User: A phenylalanine sits on a target helix among charged neighbors, within reach of a nanobody's CDR3. The target is an archaeal protein containing a pyridoxamine 5'-phosphate oxidase N-terminal domain.

Target sequence: MMPIGVKELFENSKLVSLGTADRDGNPNVVPIFWKKILDEDRIILLDNFMRATKENILQNKKVCLSFWDPDTEEAYKIKGDAIYHSKGPVYERGREFMLKKKNKSPRGVVEVIVTEIYTIKPGPDAGKRIA

Starting nanobody: QVQLVESGGGLVQTGDSLRLSCAASGRTDWISAMGWFRQAPGKERELVAAIGRYGGTTYYADFAKGRFTISRDNAKNMLYLRMSSLKPEDTAVYYCAADDMANIEELIEDPDYWGQGTQVTVSS

This is the structural model for those sequences.
Amino acid sequence: MMPIGVKELFENSKLVSLGTADRDGNPNVVPIFWKKILDEDRIILLDNFMRATKENILQNKKVCLSFWDPDTEEAYKIKGDAIYHSKGPVYERGREFMLKKKNKSPRGVVEVIVTEIYTIKPGPDAGKRIA
Amino acid sequence: QVQLVESGGGLVQTGDSLRLSCAASGRTDWISAMGWFRQAPGKERELVAAIGRYGGTTYYADFAKGRFTISRDNAKNMLYLRMSSLKPEDTAVYYCAADDMANIEELIEDPDYWGQGTQVTVSS
């Protein structure tokens, strides 16, 4: 279950950082602007321009999301398993939103199944698992 | 798909308080940020206040800080704006707005849904 503070900051952040890695562990990090919490365990990210990120997810489902508020220093890291969708119900939800906002379809939609959540706020609890 | 209906506007005196309400209906489970905008005659529509999906993050325009309070009740699908110390310059049509996949910044720039508006008139 995603803590309320994590959900609040995720949804209100302009962007979040998405980390992926290929089969050999070569990392890649990109900013994600179009994102939404689907439920307590699932997040979607819209793909318009992913190249290495998509290739990495197809080879290695493990992903990490990081986001923070520079004013309050609240900060979280979400780990999960990613699934890339180019069709189907999850894809169609993202397409509906993108057509409304940008009058175009996304290349795909990344579904992240949340497995671990950590606080990374500076202080005595930094790095602790909170879900 | 989402309908927003404002209520609570009217004619009041300088210094009065007023509470606006906005009822959301339809496909409300996806509504993210919500907010209030206003438009005075001959002026551009401007943000008054915005609130995040879960109610803990708020933003206020400078003219609203200290006088206005935004809140929401997700169980009832309601958005509220409590306005106090009203001034004639607060006279405007007030609009409820919502965005179904965005943070507060996206709501401010391009809301997905708008209400029809409710008139607030503040006399001296």

How should I read the comparisons?

Advisor: All structures and outcomes here are computed by a model, not measured in a lab. Each candidate is compared with the working design, the best so far. Numbering runs sequentially along each chain, without an antibody scheme.

User: Does W30D+Y54E+G56N raise predicted binding?

Advisor: It doesn't; it lowers it. The binder's W30 originally rests against the target's R93, while Y54 lies across the target's I4, K7, E8 and E11. The candidate has no reliable pose, but swapping that ring for an acid beside glutamates plausibly hurts.

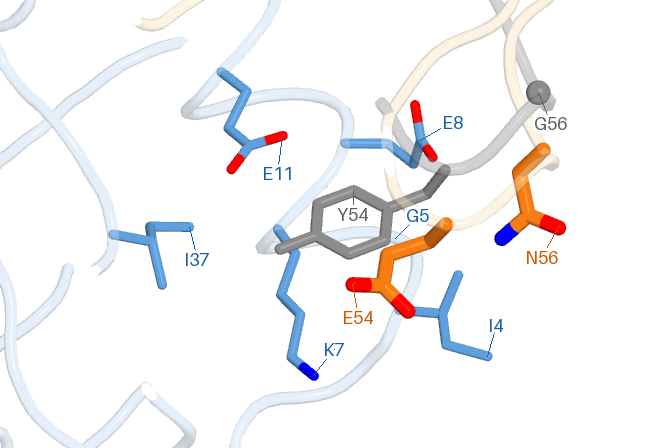
Y54E+G56N near the target's K7, E8 and E11, with old side chains gray, new ones orange and target residues blue. Each close-up shows one of several predicted models, with close polar atoms joined by dashes; the discussion ignores those that don't recur across predictions.

User: Is G52N+G55N predicted to be beneficial, detrimental or neutral?

Advisor: Detrimental. These CDR2 glycines only graze the target's N12 and E8, respectively. The model cannot place the candidate confidently, so the loss goes unexplained.

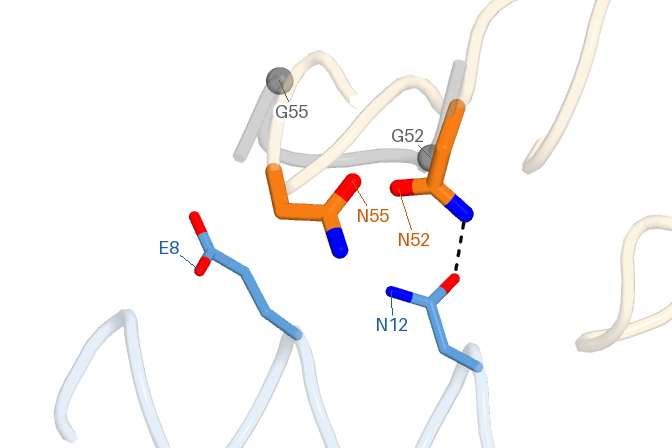
G52N+G55N beside the target's E8 and N12.

User: With Y54F+P111Y, does the modelled binder become less sticky?

Advisor: Yes, less sticky. Position 54 keeps its ring against the target helix but loses its hydroxyl, and P111 in CDR3 has no steady contact to lose. With the new pose uncertain, either change could be responsible.

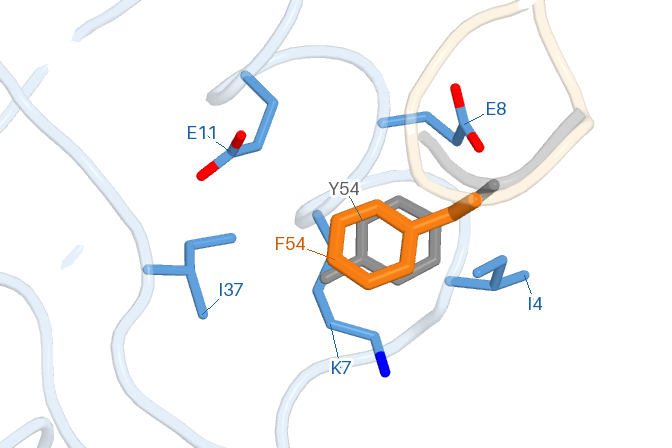
Y54F with the target's I4, K7, E8 and E11.

User: Which is expected to bind more tightly, W30D+T57H or the working design?

Advisor: Neither; they look equivalent. The candidate replaces both the ring against the target's R93 and a threonine that hydrogen-bonds to the target's N12. No dependable pose shows what, if anything, compensates.

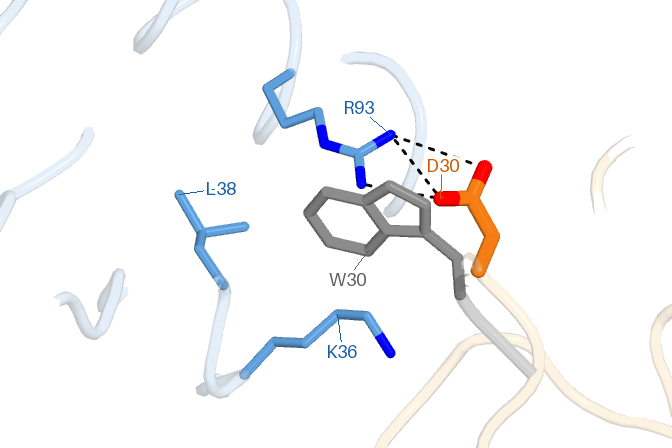
W30D near the target's K36, L38 and R93.

User: Does W30F+G52T+M101G raise predicted binding?

Advisor: It doesn't; binding is flat. Position 30 stays aromatic, 52 gains a small polar side chain, and 101 loses the methionine lying against the target's K36 and F97. Effects might cancel, but the pose is too uncertain to tell.

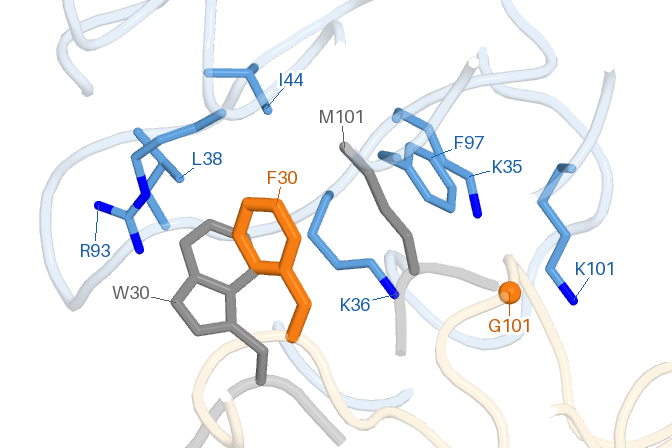
W30F+M101G among the target's K36, L38, R93 and F97.

User: What label does the model give G56E+T57D+D99L?

Advisor: Detrimental. The binder's G56 and T57 hydrogen-bond to the target's E8 and N12, and D99 forms a salt bridge with the target's K101. Adding acids near E8 while removing that bridge seems electrostatically costly, though no trustworthy pose confirms it. The starting sequence remains the working design.

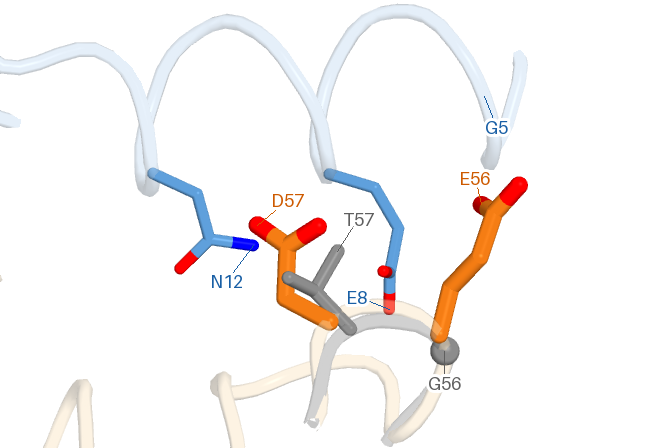
G56E+T57D near the target's E8 and N12, with the candidate laid onto the earlier design's pose.

User: Is the binder predicted to be less sticky with G52T+A102G?

Advisor: No, it becomes stickier. Where glycine barely reaches the target, T52 hydrogen-bonds to the target's E8 and nestles against E8 and N12. In CDR3, G102 gives up alanine's faint contact with the target's E11. The binder's T57 releases N12, and its I104 backbone bonds there instead.

Threonine's hydroxyl suits a glutamate, but G52T also appears in an earlier flat result, so it cannot take sole credit. Both changes enter the working design.

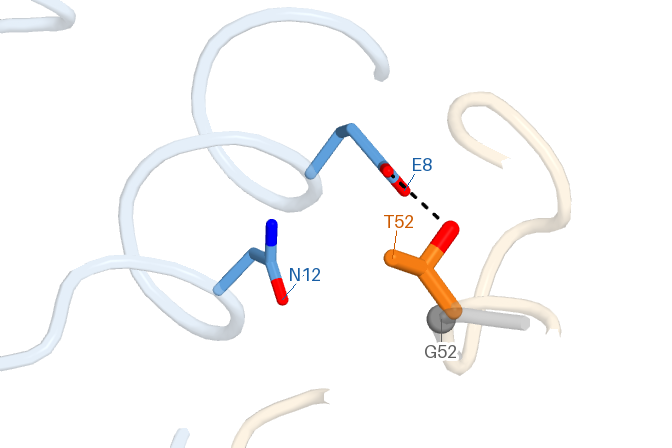
G52T beside the target's E8 and N12.

User: Which binds more tightly in the model, R53K+G56D or the working design?

Advisor: The working design, by a wide margin. Its R53 forms a salt bridge with the target's E11 and hydrogen-bonds to the target's I37 backbone. Lysine may not span both, and D56 would put an acid near the target's E8. These are guesses, since the candidate finds no convincing pose.

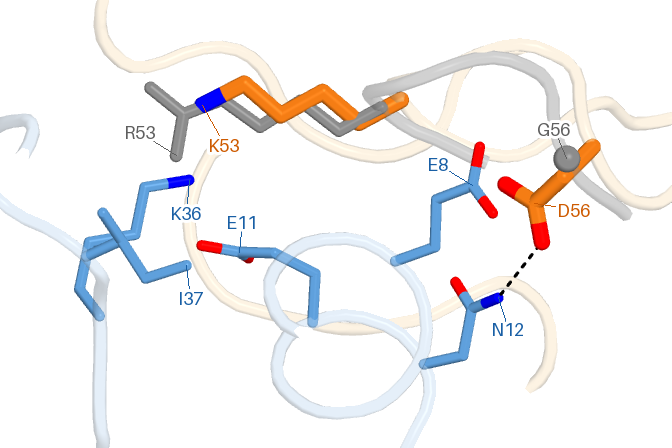
R53K+G56D with the target's E8, E11 and I37.

User: Does W30F+G55R+D100L raise predicted binding?

Advisor: It does. Tryptophan at 30 packs only against the target's R93, whereas F30 also reaches its K36, L38 and F97. R55 lies along the target's E8, bonds to it through the backbone, and forms a salt bridge with the target's E74. L100 trades aspartate's salt bridge with the target's K100 for packing against that lysine, still touching F97. Both 30 and 100 keep their backbone hydrogen bonds to K36.

Fuller nonpolar packing and the new charge pair apparently outweigh the losses, which include the binder's R53 bonds to E11 and I37. All three changes carry forward, their separate shares unknown.

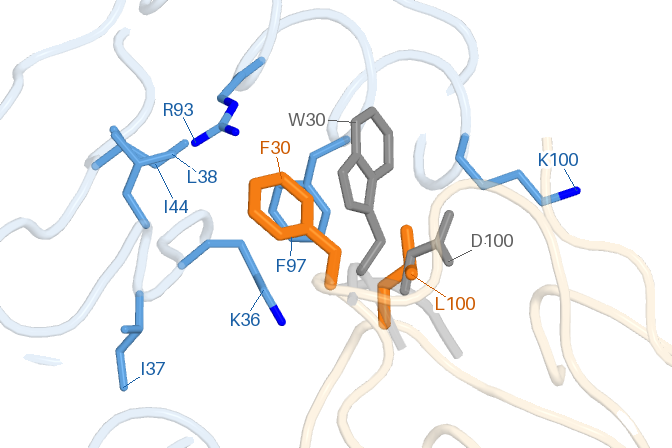
W30F+D100L around the target's K36, L38, R93, F97 and K100.

User: Is D112Y beneficial, detrimental or neutral in the prediction?

Advisor: Detrimental. In CDR3, D112 touches the target's K100 and K101 and forms a salt bridge with K101. Tyrosine keeps only the K100 contacts, and the binder's M101 also leaves K101. New hydrogen bonds elsewhere don't make up for it, which suggests that the negative charge matters here.

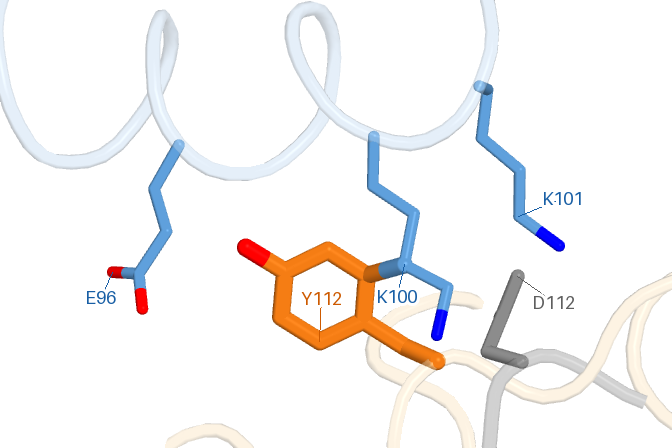
D112Y beside the target's K100 and K101.

User: With L100V+E105R, is the binder expected to be less sticky?

Advisor: Yes, less sticky. The shorter valine still touches the target's F97 but no longer its K100. Position 105, previously without steady contact, brings a positive charge near the target's K14. The binder's F30 also slips off K36 and L38. Lost packing, repulsion or both could be the cause.

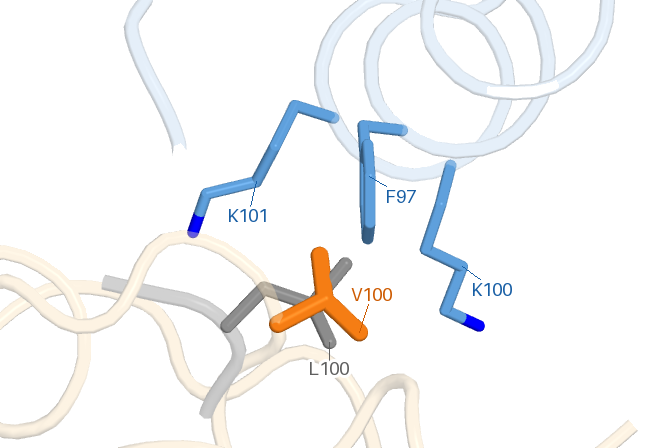
L100V near the target's F97, K100 and K101.

User: Which is predicted to bind more tightly, R27K+M101W+G102D or the working design?

Advisor: The working design, by far. In CDR1, K27 preserves arginine's salt bridge with the target's E96. W101 touches the same target residues as methionine: W34, F97 and K101. D102, however, loses glycine's backbone hydrogen bond with the target's E11 and brings an acid near its E8. That makes G102D the likeliest culprit, though it isn't isolated.

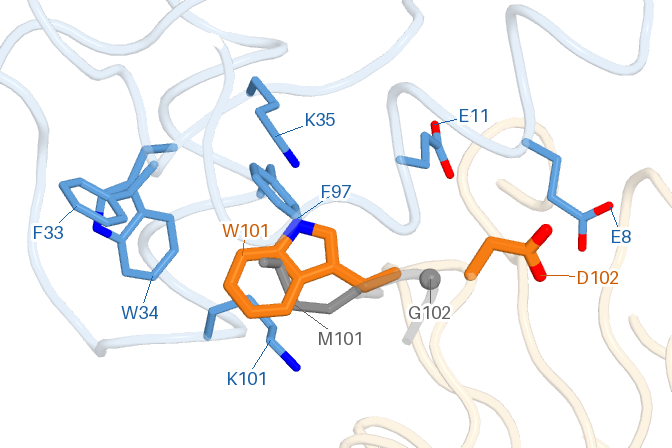
M101W+G102D with the target's E8, E11, W34 and F97.

User: Does F30N+R55Y+Y113N raise modelled binding?

Advisor: It doesn't; it lowers it sharply. N30 keeps the backbone bond to the target's K36, but of the ring's packing partners only F97 remains. Y55 stays against the target's E8 yet loses the E74 salt bridge. N113 hardly reaches the target's K100, where tyrosine rests. The loss probably reflects both thinner packing and the missing charge.

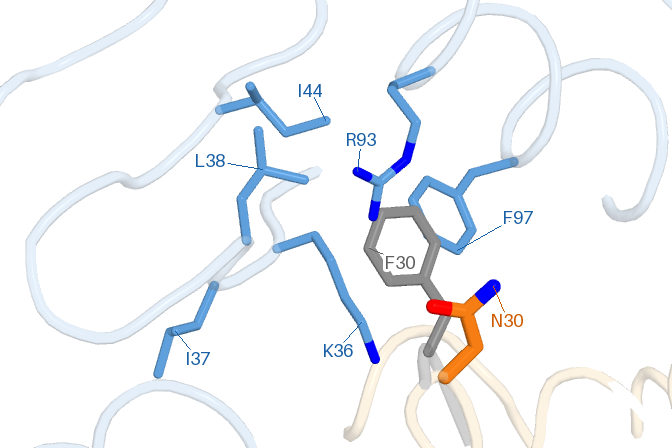
F30N among the target's K36, L38, R93 and F97.

User: Which predicted label fits N103R?

Advisor: Beneficial. This CDR3 asparagine only brushes the target's E11, N12 and K14, while the longer arginine packs against N12 and K14. The binder's F30 also reaches the target's I44, although its E106 loses a salt bridge with the target's K101. With no new charge pair, reach seems the likelier explanation. N103R joins the working design.

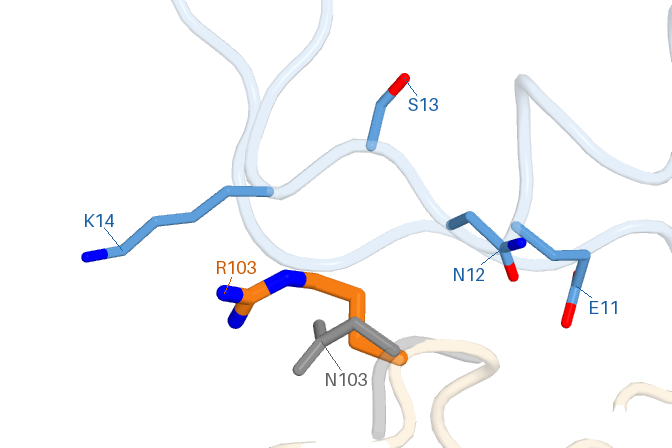
N103R beside the target's E11, N12 and K14.

User: Does R27Y+M101A+G102V make the modelled binder less sticky?

Advisor: Yes, much less. Tyrosine cannot keep R27's salt bridge with the target's E96, and alanine lacks methionine's reach toward its W34, F97 and K101. Valine may crowd the spot where G102 bonds to the target's E11. No reliable pose emerges, so these remain inferences.

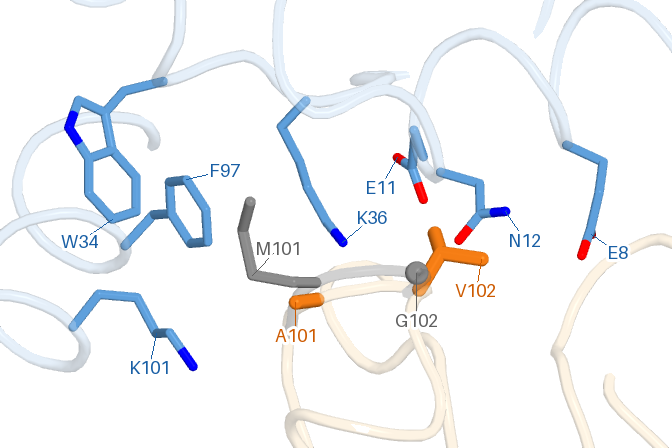
M101A+G102V near the target's E11, W34, F97 and K101.

User: Which design comes out best, and what does this target want?

Advisor: The best carries W30F+G52T+G55R+D100L+A102G+N103R. It is predicted to bind far better than the start, with a confidently modelled interface.

Final sequence: QVQLVESGGGLVQTGDSLRLSCAASGRTDFISAMGWFRQAPGKERELVAAITRYRGTTYYADFAKGRFTISRDNAKNMLYLRMSSLKPEDTAVYYCAADLMGRIEELIEDPDYWGQGTQVTVSS

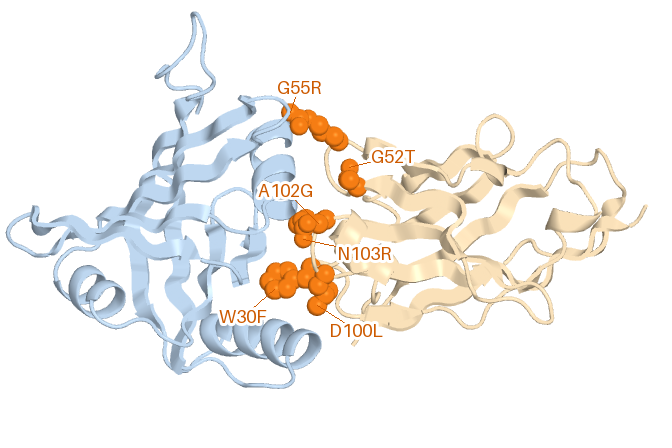
The final complex, with the target pale blue, the binder pale orange and side chains that differ from the start as orange spheres.

The predictions favor nonpolar side chains around the target's F97: phenylalanine at binder position 30, reaching L38 and I44, with leucine at 100 and methionine at 101. The backbones at 30 and 100 hold the target's K36.

Along the target's E8, E11 and N12, they favor a small hydrogen-bonding threonine at 52, tyrosine at 54, glycine at 102 and a long arginine at 103. Complementary charges complete the interface: binder R27 and R55 meet the target's E96 and E74, while binder D29 meets R93, and D99 and D112 meet K101.

They disfavor acids near the target's E8, larger residues at 102, a shorter side chain at 100, and losing the charge at 112. Only the preferences at 103 and 112 come from single changes; the others are inferred from combinations and modelled contacts.